Our target is MyfA, a fimbrial protein of Yersinia enterocolitica, with this sequence: EPTVINSKDISATKTVKEGGSFSVEFKATENEIVSGKLDADTPAFHLVMSDSGEHKGWNVRPTGASEGGQMVSADGTRVDLHTNELSWDNDHWWIDDGSERVEATFFLAAGDEVKAGEYQFTGRVEEYVE

The nanobody we start from is: ELQLVESGGGLVQAGGSLTVSCAASGFTNLNNSRGWSRQAPGKERELVAAITGRGTTYYADTVKGRFTISRDNAKNTLYLQMNSLKPEDTAMYYCAAERNGRPGDPFRTFDYWGQGTQVTVSG

Backbone model:
Amino acid sequence: EPTVINSKDISATKTVKEGGSFSVEFKATENEIVSGKLDADTPAFHLVMSDSGEHKGWNVRPTGASEGGQMVSADGTRVDLHTNELSWDNDHWWIDDGSERVEATFFLAAGDEVKAGEYQFTGRVEEYVE
Amino acid sequence: ELQLVESGGGLVQAGGSLTVSCAASGFTNLNNSRGWSRQAPGKERELVAAITGRGTTYYADTVKGRFTISRDNAKNTLYLQMNSLKPEDTAMYYCAAERNGRPGDPFRTFDYWGQGTQVTVSG
């Protein structure tokens, strides 16, 4: 039988994060936009669409006042949104991309005249398998 | 790096048919809209037809019913089938492509253009 001559308690914590299969993040970009004619393509929103499950791609459908792919101010001023990462077809953006993570930056085009105001975009992200 | 190369132009009699093709290379988003424009000597370039990545098509009134745009995504190739050709269809035909996902009618702007292929319709 061993005789204990010294002891010390040990402890550590390991965090196990919740696994997410489907998630979407949509945020305004941090850059400021000043009214007037834009000198360059100017970021406005950033979208991240994620799913570790199998899928073929994503739709991003503008909804409500944003139908047609626009951000809209309270006074009804409308400004087109553009993106290099997604394609436009009829009434929505789309991409065939089965990767776990797809990002898209939506920007205002160089040369557009933009009035001061608070603009909103509303839309629906749809994940599809075919 | 980005290239659009037209082919298939030539001389054809009025009432005849011709298909022009456009091979594309170097694009990162293969599903953006494509189109055909034409320019006759002394005239402004006019958009003839466009097609989105999911196959929605647009045609100028002057060619509607006679011309058909199509794309083959596996070959990254755009086609324009031209039927019932008229002398006024004589022009340099240019292939065009969009770089970004832009809402609305794809006819508003294209970012890339080919060098063109000549179509000549004799009466």

Residues are numbered sequentially along each chain, not by an antibody scheme. Every structure and outcome here is computed, and none comes from an experiment.

The site centres on the target's stretch from Asp80 to Trp94, mostly strands with an intervening loop. In the binder's CDR1, Asn29 and Asn32 hydrogen-bond to target Ser87. From CDR2, Thr52 reaches target Asp89, and Arg54 lies near target His92. In CDR3, Gly101 pairs with the backbone of target Thr83 and Leu86, and Arg108 forms a salt bridge with target Asp80.

## Mutant 1: positions 54 and 102

We begin with R54F+R102Y. Binder Arg54 hydrogen-bonds to the target's Asn59, His92 and Tyr128 and rests against its Asp89 and Trp94, while binder Arg102 leans on target His82.

The result is a large predicted loss, so we keep the starting design. The mutant cannot be placed reliably on the target. Phenylalanine cannot supply arginine's hydrogen bonds, which is a plausible cause, although either substitution could be responsible.

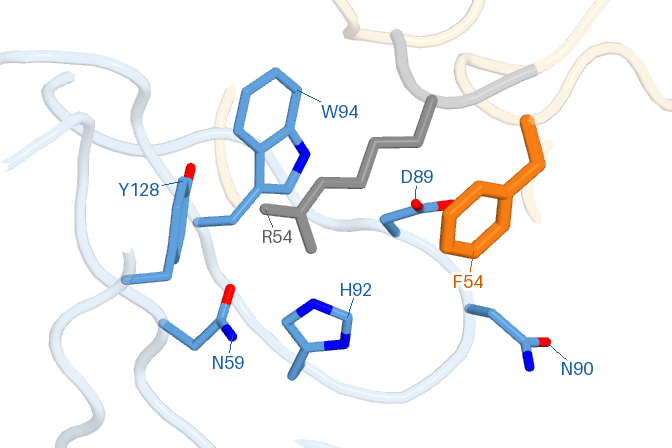
R54F near target Asn59, His92, Trp94 and Tyr128, with the old side chain gray, the new one orange and target residues blue. Dashes in these pictures mark polar contacts in a single prediction; only those that persist from model to model count as bonds in the text.

## Mutant 2: positions 28, 99 and 100

Now consider T28K+R99T+N100T. Binder Thr28 has no lasting contact, Arg99 grazes target Asn84, and Asn100 hydrogen-bonds to target His82 while lying against Asn84 and Phe107.

This mutant is predicted to bind better and becomes the best design so far. Lys28 now meets target Asn84, which Thr99 still grazes, and Thr100 keeps the His82 bond and the Phe107 contact. Nearby, binder Arg102 gains a salt bridge to target Asp80, and Pro103 settles against that aspartate, though Arg54 leaves target Asp89. A branched threonine may seat CDR3 better, but we cannot separate the substitutions.

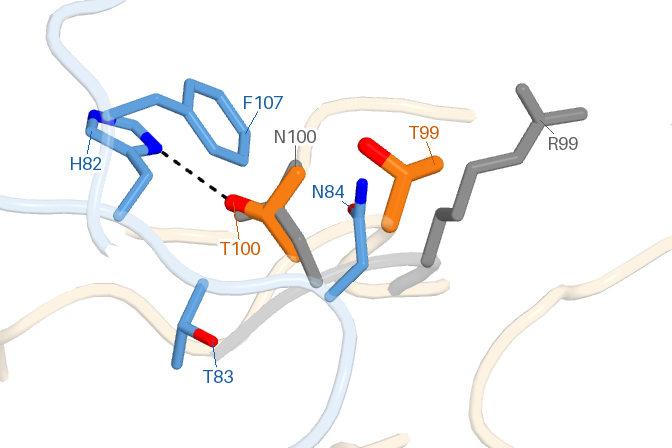
N100T and R99T beside target His82, Thr83, Asn84 and Phe107.

## Mutant 3: position 30

L30K puts a charge in place of a CDR1 leucine that has no regular partner on the target.

It is expected to hurt, and we keep leucine. Lys30 finds no partner either, but its neighbours shift: binder Asn29 trades the backbone of target Leu86 for that of Glu85. In CDR3, the Thr100 bond to target His82 and the Arg102 bridge to target Asp80 disappear. Perhaps the leucine helps hold the loops in position.

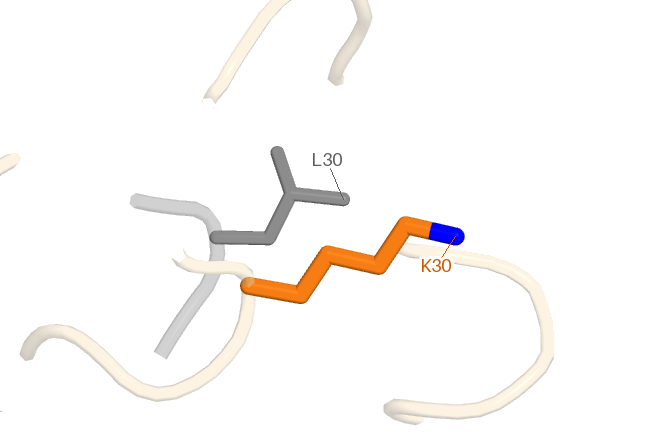
L30K, with no target residue close enough to draw.

## Mutant 4: positions 33, 98 and 108

In S33A+E98L+R108E, none of the replaced residues holds on to the target. That includes binder Arg108, whose initial salt bridge is absent from the best design so far.

We get a predicted gain and carry all three forward. The new residues also stay clear of the target, so contacts don't explain it; an effect on the nanobody's own loop shape is possible.

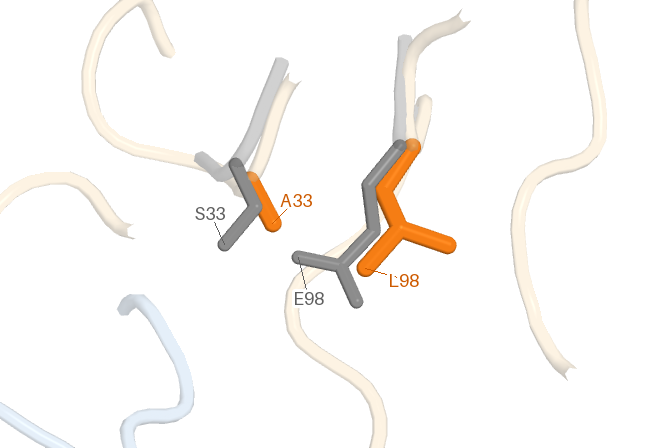
S33A and E98L, with no target residue within drawing range.

## Mutant 5: positions 28, 57 and 108

Next comes K28P+T57A+E108D. At this stage, none of these binder positions touches the target consistently, even Lys28.

Predicted binding is about the same, so the mutant is set aside. Pro28 lies against target Asn84 and binder Pro103 reaches target Trp93, while binder Thr52 leaves target Asp89. These small changes may simply cancel.

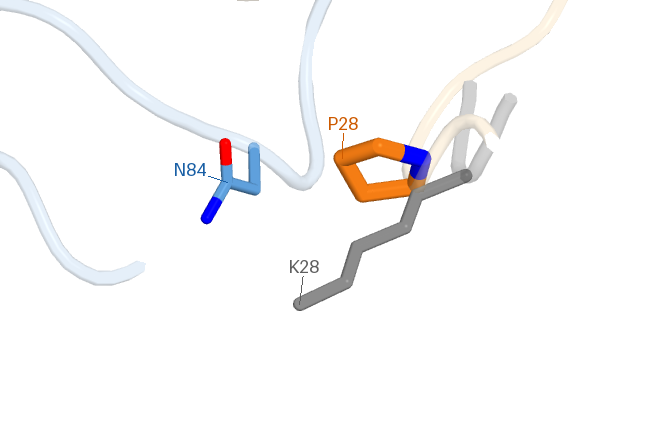
K28P next to target Asn84.

## Mutant 6: positions 102 and 104

What about R102G+G104V? Binder Arg102 bridges to target Asp80 and rests on His82, while binder Gly104 only brushes target Trp88.

The pair is expected to hurt badly and is dropped. Gly102 and Val104 make only glancing contacts around target His82 and Trp88. Binder Thr100 also loses its His82 bond, and Thr52 its contact with target Asp89. Removing the salt bridge is a likely cause, though valine might also strain a loop that suits glycine.

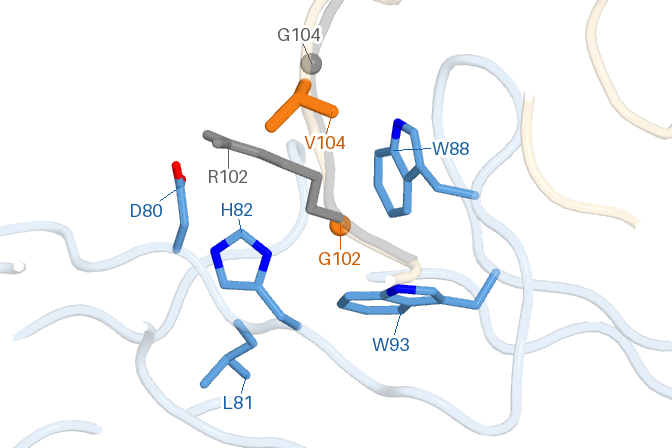
R102G and G104V with target Asp80, Leu81, His82, Trp88 and Trp93.

## Mutant 7: positions 31, 54 and 103

N31S+R54L+P103W changes every CDR. Binder Asn31 rests on target Trp94, Arg54 bonds to target Asn59, His92 and Tyr128, and Pro103 fits against target Gly68, Gly69, Asp80 and Trp88.

This one is predicted to bind far worse, and we leave it behind. Its placement is too uncertain to read contacts from. Leucine lacks arginine's hydrogen-bond donors, and tryptophan may be too bulky for proline's niche, but we can't divide the blame.

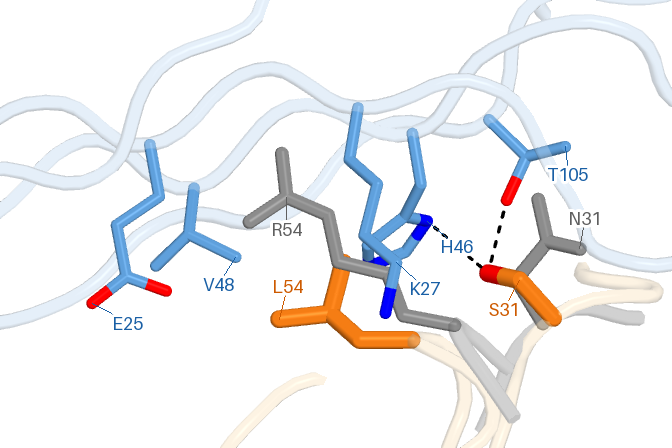
R54L and N31S, with the old binder laid onto the new pose, near target Glu25, Lys27, His46, Val48 and Thr105.

## Mutant 8: positions 28 and 105

K28T+D105N restores the original threonine and neutralises a CDR3 aspartate. Neither outgoing residue has a stable target contact.

The prediction hardly moves, and the best design so far stands. Binder Thr56 gains a hydrogen bond to target Asp89, and Pro103 meets target Trp93, yet the substituted residues make no lasting contact. Extra contacts evidently need not bring a predicted gain.

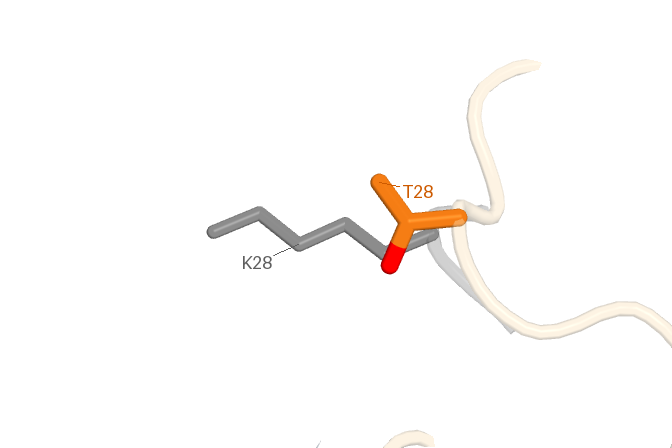
K28T, with no target residue near enough to show.

## Mutant 9: position 110

F110L shrinks a hydrophobic CDR3 residue that does not engage the target.

It is expected to help slightly, so we adopt it. Leu110 stays out of the interface, and binder Thr56 bonds to target Asp89. That bond also appeared in the previous mutant without benefit, so the contacts offer little explanation.

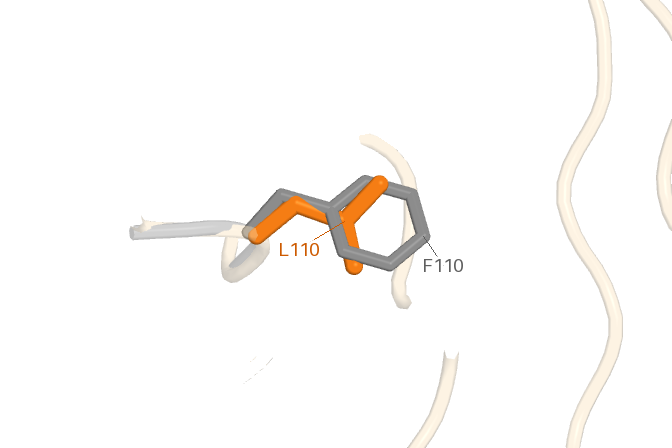
F110L, with no target residue close enough to appear.

## Mutant 10: positions 55, 57 and 105

With G55R+T57A+D105N, we again replace binder residues that lack persistent target contacts.

Predicted binding is essentially unchanged, and nothing is carried forward. Even the long Arg55 finds no partner. The bond from binder Thr56 to target Asp89 vanishes, again suggesting that it matters little.

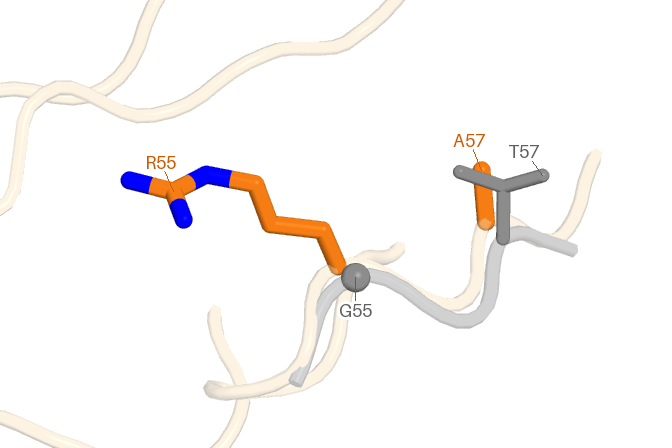
G55R and T57A, with no target residue in drawing range.

## Mutant 11: position 54

R54I stands alone. The binder's arginine currently bonds to target Asn59, His92 and Tyr128 and lies against Trp94.

The predicted loss is large, so arginine stays. No reliable binding arrangement emerges, and this time the position is isolated. Phenylalanine, leucine and isoleucine all lack arginine's long reach and polar tip, so the likely lesson is that this patch needs hydrogen bonds that hydrophobic bulk cannot replace.

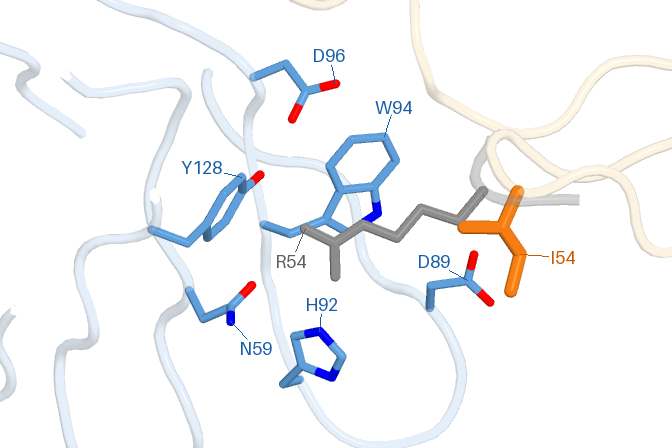
R54I among target Asn59, Asp89, His92, Trp94, Asp96 and Tyr128.

## Mutant 12: positions 57 and 58

T57A+Y58T trims adjacent CDR2 side chains, neither in regular contact with the target.

There is a slight predicted gain, making this the best design so far. The smaller residues gain no partners, and binder Thr56 loses its bond to target Asp89, so the contacts give no reason. T57A appeared earlier in neutral mutants, but neither substitution has been tried alone.

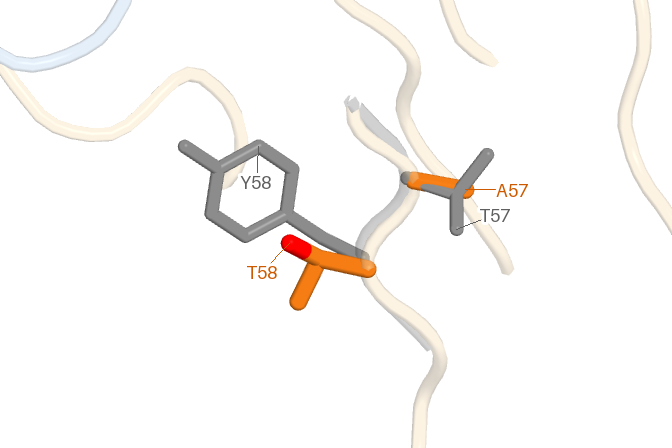
Y58T and T57A, with no target residue near enough to draw.

## Mutant 13: positions 28, 100 and 102

Take K28L+T100S+R102T. Binder Lys28 is back against target Asn84, Thr100 bonds to target His82 and touches Phe107, and Arg102 pairs with target Asp80 while leaning on His82.

The mutant is predicted to bind much worse and is discarded. Leu28 loses contact, and Ser100 merely skims the surface. Thr102 hydrogen-bonds to target His82, but the salt bridge is gone, and binder Pro103 slips from target Gly68 and Asp80 toward Leu81. Every mutant lacking Arg102 has fared poorly, which suggests its charge and length matter, although other substitutions always came along.

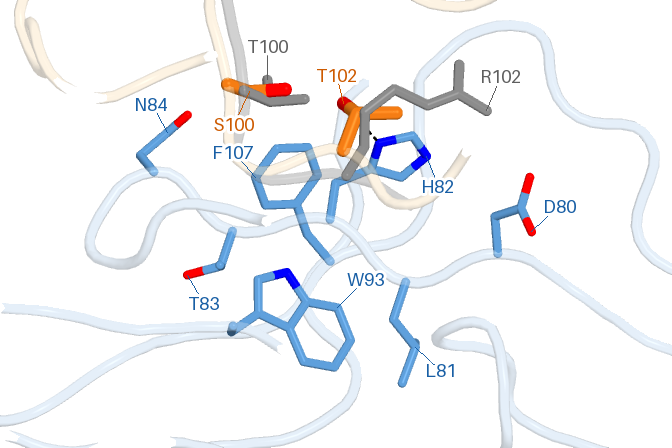
R102T and T100S near target Asp80, His82, Asn84 and Phe107.

## Mutant 14: position 32

N32Y puts an aromatic ring where the binder's asparagine hydrogen-bonds to target Ser87.

It is expected to hurt severely, and we retain asparagine. Tyr32 rests against Ser87 and bonds instead to the backbone of target Asn84. Binder Asn29 loses target Leu86, while Thr100 abandons target His82 and Phe107 for Thr83 and Asn84. The larger ring probably pushes the neighbouring loops out of register.

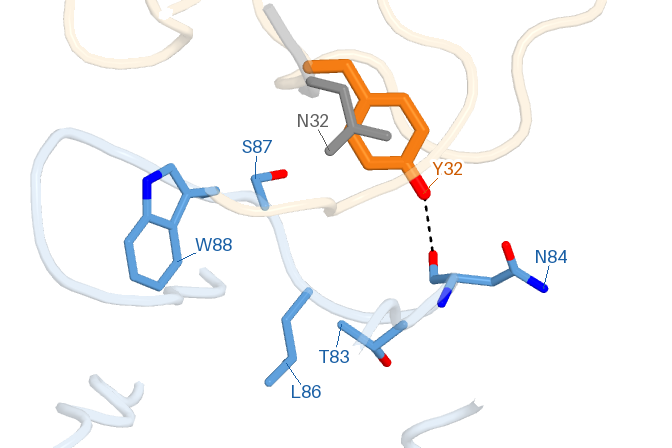
N32Y beside target Thr83, Asn84, Leu86, Ser87 and Trp88.

## What MyfA asks of a binder

The overall best is mutant 12, which carries T28K+S33A+T57A+Y58T+E98L+R99T+N100T+R108E+F110L. It is predicted to bind far better than the start, with a confidently modelled interface.

Its sequence is: ELQLVESGGGLVQAGGSLTVSCAASGFKNLNNARGWSRQAPGKERELVAAITGRGTATYADTVKGRFTISRDNAKNTLYLQMNSLKPEDTAMYYCAALTTGRPGDPFETLDYWGQGTQVTVSG

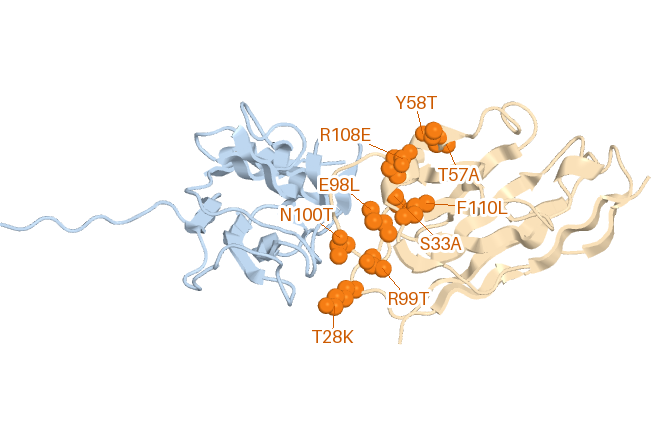
The final complex, with the target pale blue, the binder pale orange and side chains that differ from the start as orange spheres.

So what do the predictions favor? Most clearly, they favor arginine at binder position 54, bonding to target Asn59, His92 and Tyr128, and a compact polar asparagine at 32, facing target Ser87. In CDR3, where the evidence comes from combined substitutions, they favor threonine at 100 against target His82 and Phe107, arginine at 102 for target Asp80, and proline at 103 beside target Gly68, Gly69 and Trp88. Binder Asn29 and Gly101 add hydrogen bonds but were never varied.

The predictions argue against hydrophobic replacements at binder position 54, a bulky ring at 32, lysine at 30 and, less certainly, losing the charge at 102. Several predicted gains came from residues that don't touch MyfA, so the favored approach is to preserve the polar anchors and vary the positions around them.